# A nanobody against a rhodanese domain, substitution by substitution

The starting design was a nanobody (VHH) that engaged its target, a rhodanese domain-containing protein from Lachnospiraceae, through CDR2, CDR3 and part of its framework.

Target sequence: MIKMNIEYISVKSLEEYINNVNAIIIDLRDYSEYKKGHVPNAVNIELENLSRYRRKLDKYKDIVLYCDRGSISLLASRELSKLGYHVINVAGGFHYYKGKISTTTNLLVD

Starting nanobody: QVQLVETGGGLVQPGGSLRLSCAASGFTVSDADFGWARQVPGKGLEWVSYIHLDGSTDYQDSVKGRFTISRDNAKSTVYLQMNSLKPEDTAVYYCATIVFTNGGKTGELSWGQGTQVTVSS

The predicted pose of the binder on its target:
């Protein structure tokens, strides 16, 4: 059993991160699902590609992860937490999310 | 202080049924989401079924129609009814909870000890 503290927020509280400049919201689903609709300002980075972007994540205080139902974000949060990032999971994933939806592709810059 | 104790696992033949129970204590159960996750040896944990504090439920596609999650807040117990069991359902099943505080701004995942389910001829 993993003993790391795994932090969560409700889907309602996710909305408070949408415009937070010190946080990044990462949609871990595949790009085809991201295009159909995603949390506003979320950046699409599939789990297998996270290592390519690690340096760009260093500037964020909070890394908020979601996937469809939470299994993949749980895996990703364990790995990122080992690297020292502050990671927050979204309970129930995108499937449970009932807030605003965006189809704008957002890119992780710098 | 959060305690989750699973019971109901065991050996069952393909096509059989099992009912898992999860007794919860040490927190206000009405403030929590609950779920069942499973771990096949050599693989990661995956959510199998989930029940939100508002009572809504969700299921992994591979178990939808066969498994039913329910909760009884008065008894502080969560259940997983597993029907039409298949060999690929063989795993250690964990009850899990996310207890929310601060209006949902804070939540922490907690696990039970796990119970083995083995589906084999």
């Amino acid at each position: 059993m993993i003993k790391m503290n795994i932090e969560y927020i409700s889907v309602k509280s996710l909305e408070e991160y949408i415009n937070n400049v010190n946080a990044i919201i990462i949609d871990l689903r595949d790009y085809s699902e991201y295009k159909k609709g995603h949390v506003p300002n979320a950046v699409n980075i599939e789990l297998e590609n996270l290592s390519r972007y690690r340096r760009k994540l260093d500037k964020y205080k909070d890394i908020v992860l979601y996937c469809d139902r939470g299994s993949i974000s749980l895996l990703a949060s364990r790995e990122l937490s080992k690297l020292g990032y502050h990671v927050i999971n979204v309970a129930g994933g995108f499937h449970y999310y009932k807030g605003k939806i965006s189809t704008t592709t957002n890119l992780l810059v710098d | 202080q959060v305690q989750l104790v699973e019971t109901g696992g065991g050996l069952v033949q393909p096509g059989g049924s099992l009912r898992l129970s999860c007794a919860a204590s040490g927190f206000t159960v009405s403030d929590a989401d609950f779920g069942w996750a499973r771990q096949v040896p050599g693989k990661g944990l995956e959510w199998v079924s989930y029940i939100h504090l508002d009572g809504s439920t969700d299921y992994q596609d591979s178990v939808k129609g066969r498994f039913t999650i329910s909760r009884d807040n008065a008894k502080s117990t969560v259940y997983l009814q597993m029907n039409s069991l298949k060999p690929e359902d063989t795993a250690v099943y964990y009850c899990a909870t996310i207890v929310f505080t601060n209006g949902g701004k804070t939540g922490e995942l907690s696990w039970g000890q796990g119970t083995q389910v083995t589906v084999s001829s």

Residues are numbered sequentially along each chain, not by an antibody scheme. The binder's CDR3 lay along the target's N-terminal stretch, where binder G104, G107 and L109 paired backbone to backbone with target S10, Y8 and I6. Binder F100 rested on target I9, S10 and A91.

CDR2 covered a second patch, around target G92, H95 and Y96, and its D58 formed a salt bridge with target R69. From the framework, W47 met target G70 and S71, and W111 met target L74.

Every structure here, and every verdict on whether binding rose, fell or held, came from computation rather than measurement. Each round began from the best design so far, which we will call the template.

## 1. Y59V

We begin in CDR2, where Y59V gave a predicted gain. The tyrosine had only grazed target R69, whereas with valine the position made a backbone hydrogen bond to it. The smaller side chain may have let the main chain settle closer. This design became the template.

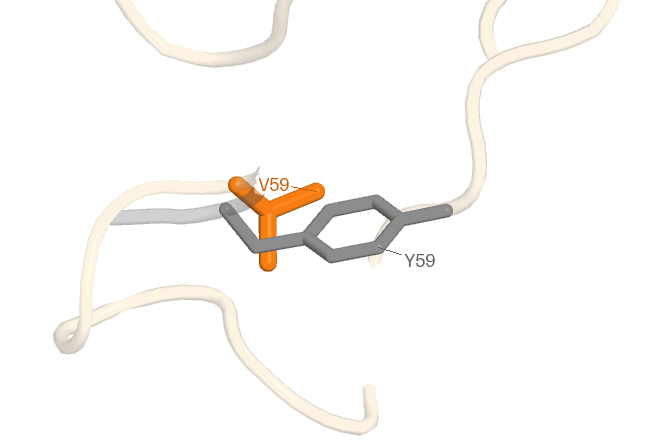
Y59V, with no target residue near enough to draw; in the close-ups, old side chains are gray, new ones orange and target residues blue. Here and below, any dashes link polar atoms that lie close in one sampled model; the discussion ignores those that don't recur across predictions.

## 2. G103M and L109M

Two methionines in CDR3, G103M and L109M, brought a large predicted loss. G103 had hardly met target S13, but L109 had lain against target I6 and Y8 and paired with the I6 backbone. The variant could not be placed reliably on the target, and we cannot say which substitution was responsible.

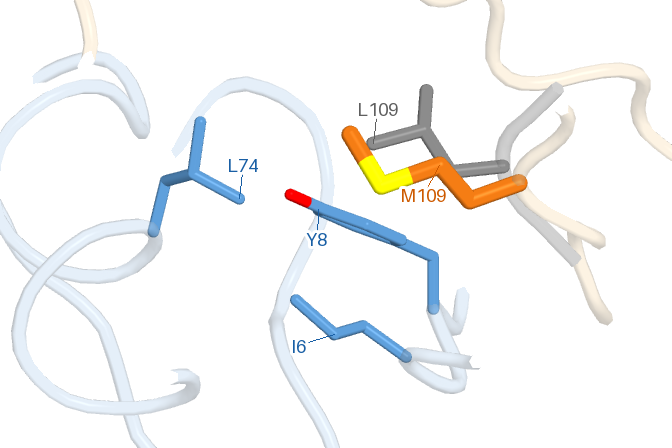
L109M with target I6, Y8 and L74.

## 3. D58E

With D58E, predicted affinity fell sharply. The aspartate had nestled against target R69 and H95, forming a salt bridge with the arginine, and the glutamate variant had no dependable binding mode. Glutamate keeps the charge and adds just one methylene, so this site probably needed its acid at a particular reach.

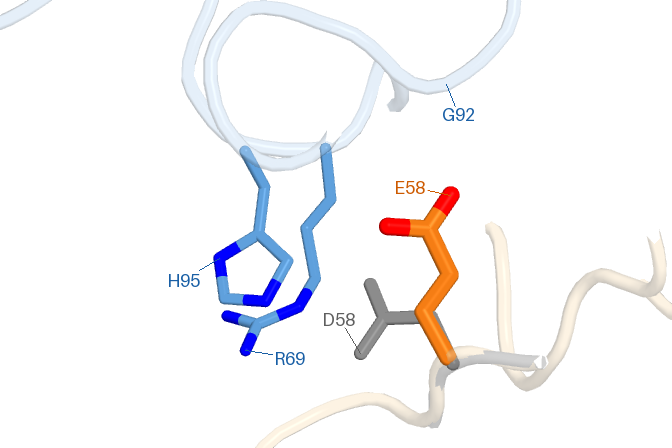
D58E laid onto the earlier design's pose, with target R69, G92 and H95.

## 4. F100L and G103F

The CDR3 pair F100L and G103F was predicted to bind far more weakly. No convincing complex emerged. Leucine may have covered target I9, S10 and A91 less well than the flat ring had, or a bulky residue replacing glycine may have distorted the loop.

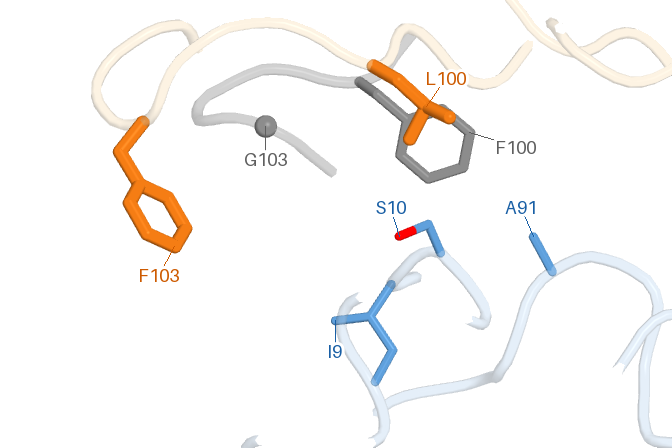
F100L and G103F laid onto the earlier design's pose, with target I9, S10 and A91.

## 5. L109I

L109I on its own produced a predicted loss. Isoleucine still sat against target I6 and Y8, but the backbone hydrogen bond to I6 disappeared. Branching next to the main chain may have nudged this end of CDR3 out of alignment.

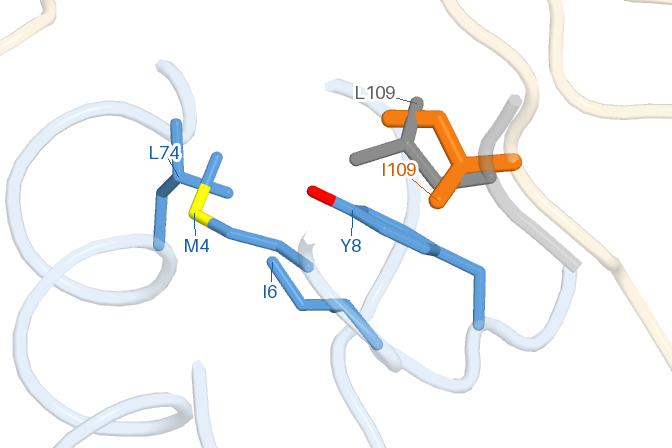
L109I with target M4, I6, Y8 and L74.

## 6. D54I and L109Y

Predicted affinity was much lower with D54I and L109Y. In this template, D54 of CDR2 had no consistent partner, while L109 leaned on target I6 and Y8. The variant's placement was uncertain. Tyrosine may have been too large for that spot, though losing the CDR2 charge could also have mattered.

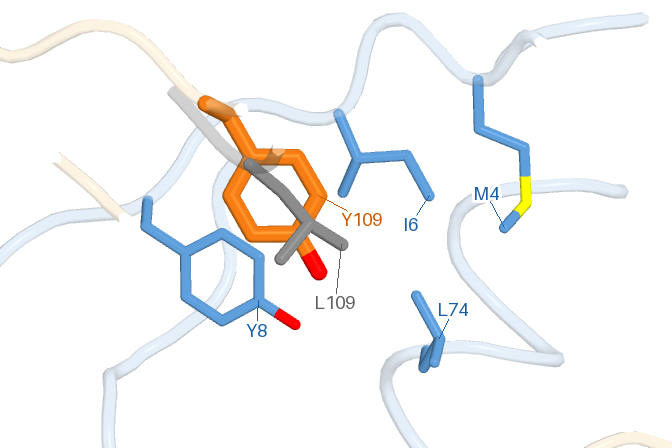
L109Y laid onto the earlier design's pose, with target M4, I6, Y8 and L74.

## 7. F100Y and L109F

Next came F100Y with L109F, and a large predicted loss. Both substitutions enlarged hydrophobic CDR3 contacts, one over target I9, S10 and A91, the other over target I6 and Y8. Crowding is plausible at either, but there was no trustworthy structure to show it.

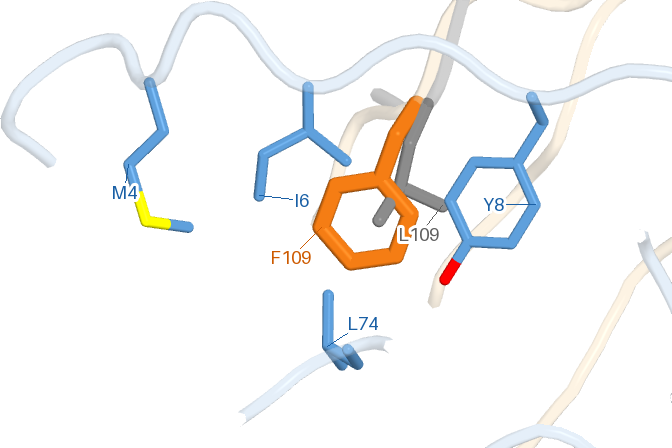
L109F with target M4, I6, Y8 and L74.

## 8. Y50L

The CDR2 variant Y50L was predicted to bind far worse. The tyrosine had only brushed target A91 and G92, yet without it no well-defined complex was found. Those light contacts do not explain the result. Perhaps the ring supported neighboring binder residues.

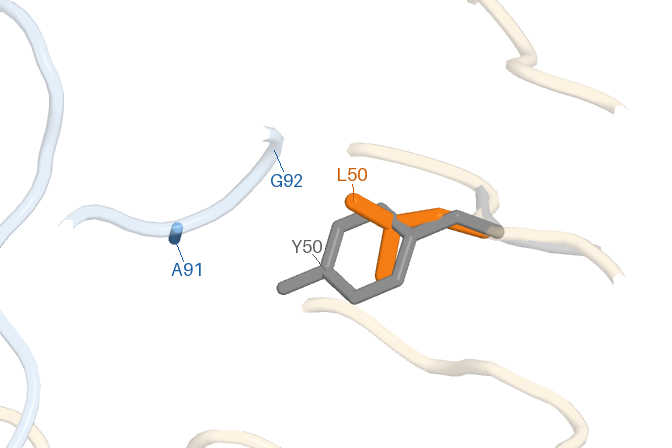
Y50L laid onto the earlier design's pose, with target A91 and G92.

## 9. D58S and V59T

Predicted affinity fell with D58S and V59T. Threonine kept the backbone hydrogen bond to target R69, and serine stayed against target H95, but the salt bridge to R69 became an ordinary hydrogen bond. The missing charge is the likeliest cause, although the two substitutions were not separated.

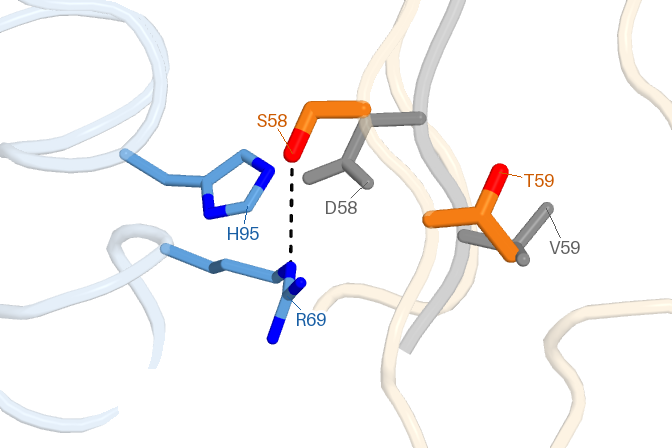
D58S and V59T with target R69 and H95.

## 10. Y50F and G103E

Y50F combined with G103E led to a steep predicted loss. The original residues had made only glancing contacts, Y50 with target A91 and G92, and G103 with target S13. The variant found no reliable position. Either the tyrosine's hydroxyl or the glycine's flexibility may have mattered more than those contacts suggested.

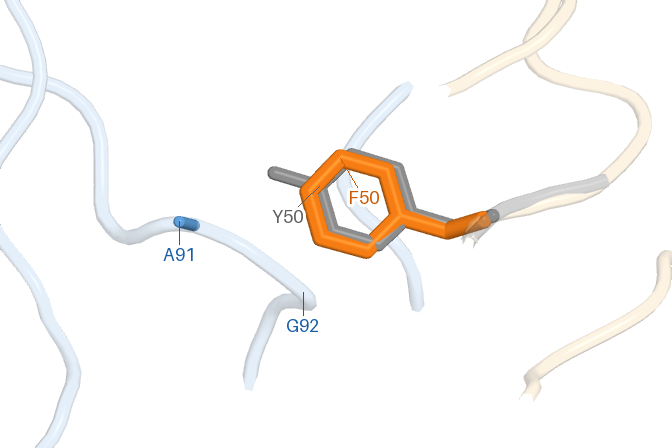
Y50F laid onto the earlier design's pose, with target A91 and G92.

## 11. F100I and E108V

With F100I and E108V in CDR3, the nanobody was predicted to bind much more weakly. E108 had scarcely reached target N5 and I6, whereas F100 had covered target I9, S10 and A91. That makes the lost ring the stronger suspect, but the complex was too uncertain to check.

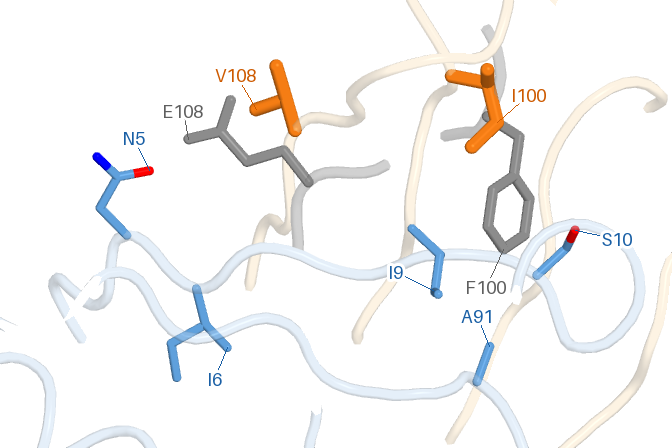
F100I and E108V laid onto the earlier design's pose, with target N5, I6, I9, S10 and A91.

## 12. H52N

Back in CDR2, H52N raised predicted affinity. Asparagine lay against target Y96 as histidine had, and nearby binder S56 gained a backbone hydrogen bond to that same tyrosine. A smaller polar side chain may have allowed the loop to close around it. H52N joined Y59V in the template.

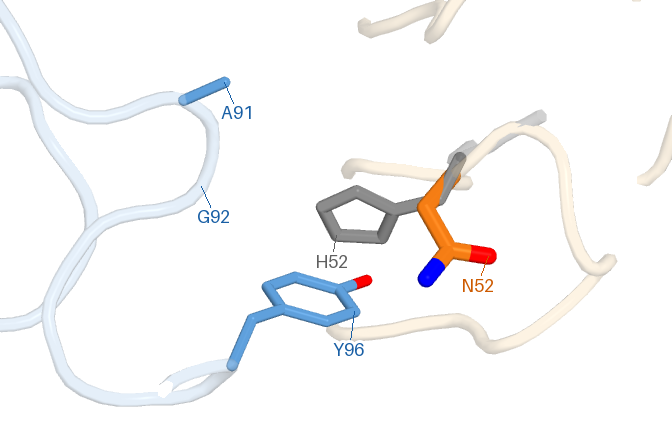
H52N with target A91, G92 and Y96.

## 13. N52K and V59A

N52K together with V59A was predicted to bind worse. Lysine still touched target Y96, and alanine kept the backbone hydrogen bond to target R69, but framework W47 no longer packed against target S71. The binder may have shifted, through either the longer, charged lysine or the smaller alanine.

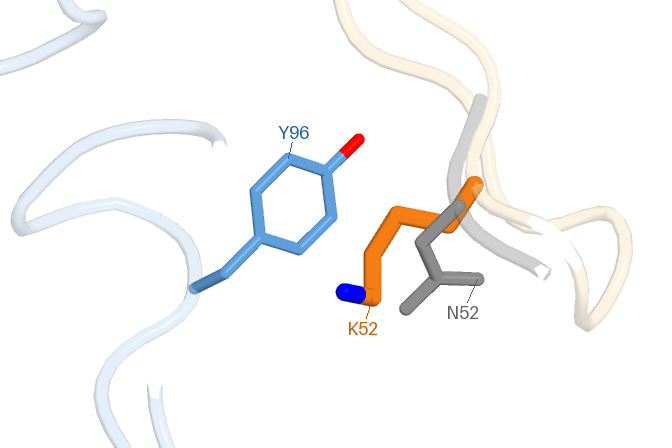
N52K with target Y96.

## 14. F100Y

For F100Y alone, predicted affinity was lower. Tyrosine retained the contact with target S10 but gave up I9 and A91, and binder Y50 lost a backbone hydrogen bond to target Y96. The added hydroxyl probably suited this largely nonpolar patch poorly and displaced the ring.

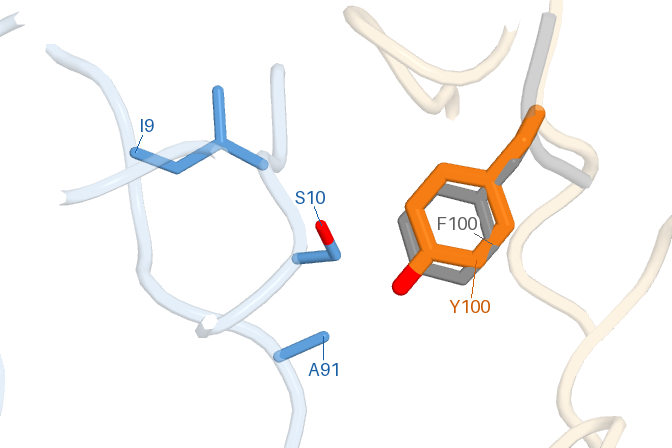
F100Y with target I9, S10 and A91.

## 15. S56D and L109I

Pairing S56D with L109I yielded a predicted gain. Aspartate kept the backbone hydrogen bond to target Y96 and now also packed against that residue. Isoleucine held target Y8 but let go of I6, and binder D58 lost a hydrogen bond to target H95.

Recall that L109I alone gave a predicted loss in round 5. In this template, however, L109 already lacked its backbone bond to target I6, so the substitution may have cost less. S56D may have supplied the benefit, but it was never tried alone. Both were carried forward.

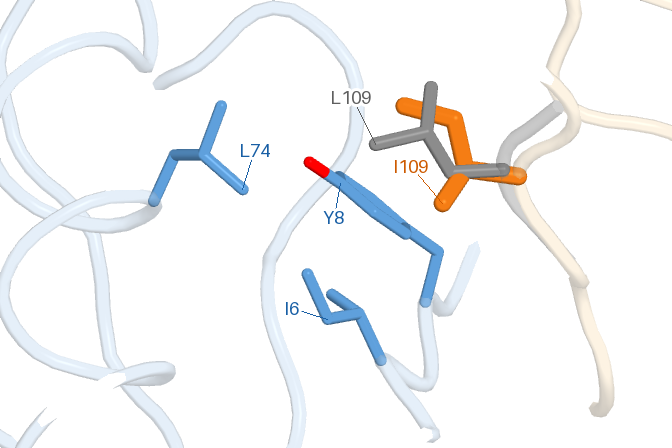
L109I with target I6, Y8 and L74.

## 16. D33E and I51V

With D33E in CDR1 and I51V in CDR2, the design was predicted to bind more tightly. Before and after, position 33 only skimmed target A91, and position 51 target Y96. The new contacts lay elsewhere: binder D54 formed a salt bridge with target K12, and D58 recovered its hydrogen bond to target H95. The effect seems to have been indirect, perhaps a repositioning of CDR2. Both substitutions entered the template.

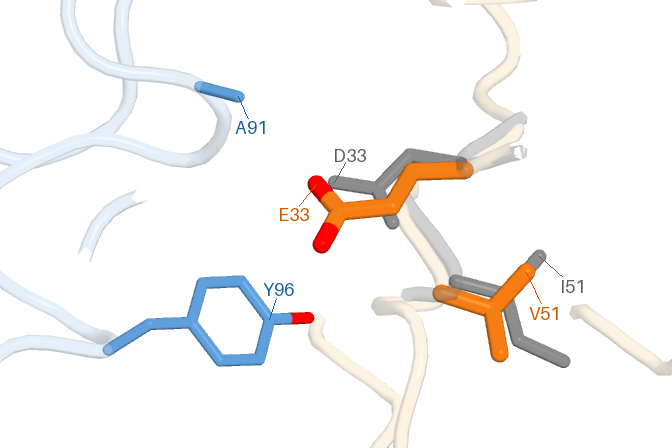
D33E and I51V with target A91 and Y96.

## 17. T57I and G104P

Predicted affinity dropped steeply with T57I and G104P. Position 57 remained at the fringe of target Y96. At 104, the backbone hydrogen bond to target S13 survived, but those to S10 vanished. Proline has no amide hydrogen to donate and restricts the main chain, which makes it the likelier cause.

CDR3 also appeared to slide. Binder I98 and F100 left target A91, while F100 picked up target Y8 and binder T106 met target E7 and I9. These new contacts evidently did not compensate.

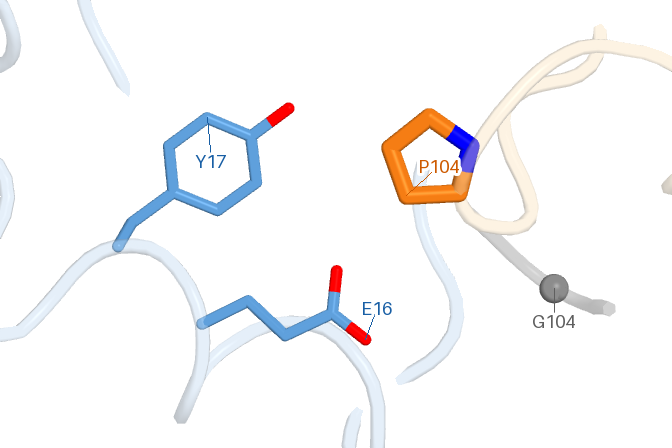
G104P, with the old binder laid onto the new pose, and target E16 and Y17.

## 18. N52H

Restoring histidine with N52H caused a predicted loss. It still touched target Y96, and binder I109 gained contact with target I6. However, binder Y50 lost its backbone hydrogen bond to Y96, and D54 its salt bridge to target K12. As in round 12, the smaller asparagine seemed to help its neighbors reach their partners.

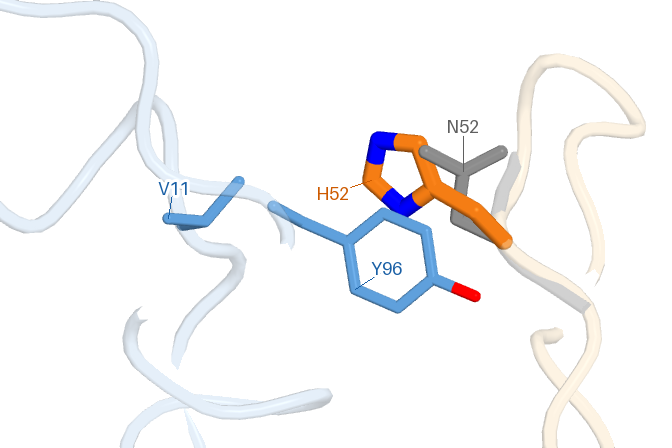
N52H with target V11 and Y96.

## 19. G107T and I109M

The CDR3 variant with G107T and I109M was predicted to bind far worse. G107 had paired with the backbone of target Y8, and I109 had rested on that residue. No credible complex remained. Threonine may have obstructed the close backbone approach, though methionine at 109 also featured in the large predicted loss of round 2.

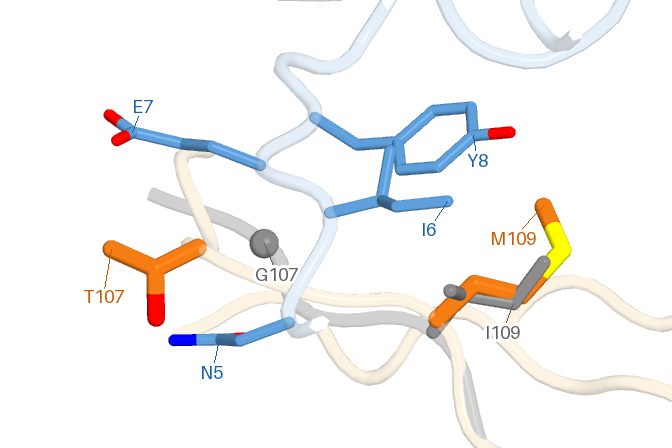
G107T and I109M laid onto the earlier design's pose, with target N5, I6, E7 and Y8.

## What this target wants from a binder

The best design came from round 16 and carried D33E, I51V, H52N, S56D, Y59V and L109I. It was predicted to bind far more tightly than the start, with a confidently modelled interface.

Final nanobody: QVQLVETGGGLVQPGGSLRLSCAASGFTVSDAEFGWARQVPGKGLEWVSYVNLDGDTDVQDSVKGRFTISRDNAKSTVYLQMNSLKPEDTAVYYCATIVFTNGGKTGEISWGQGTQVTVSS

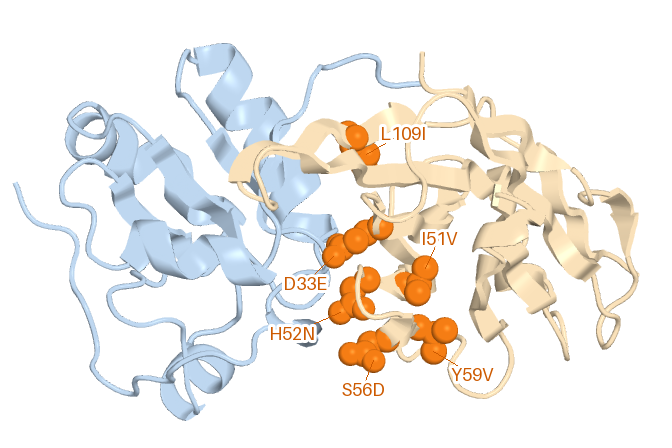
The final complex, with the target pale blue, the binder pale orange and side chains that differ from the start as orange spheres.

Around target Y96, the predictions favored a close-fitting CDR2, with tyrosine at 50, a small, neutral asparagine at 52 and, less certainly, aspartate at 56. They also favored acids facing the target's basic residues. Binder D58 and D61 paired with target R69, and binder D54 with target K12. Position 58 did best with aspartate's short reach and charge, and its neighbor 59 with valine.

Along the target's N-terminal strand, the predictions favored phenylalanine at binder 100, over target I9, S10 and A91, and glycines at 104 and 107 for backbone pairing. Position 109 suited leucine or isoleucine against target Y8, depending on context. Framework W47 and W111 flanked the interface at target G70, S71 and L74, but were never varied.

The clearest things to avoid, by these predictions, were a longer acid at 58, leucine at 50, histidine at 52 and a hydroxyl on the ring at 100. Replacing the CDR3 glycines, or putting methionine or an aromatic at 109, always accompanied large predicted losses, though each was tried only alongside another substitution.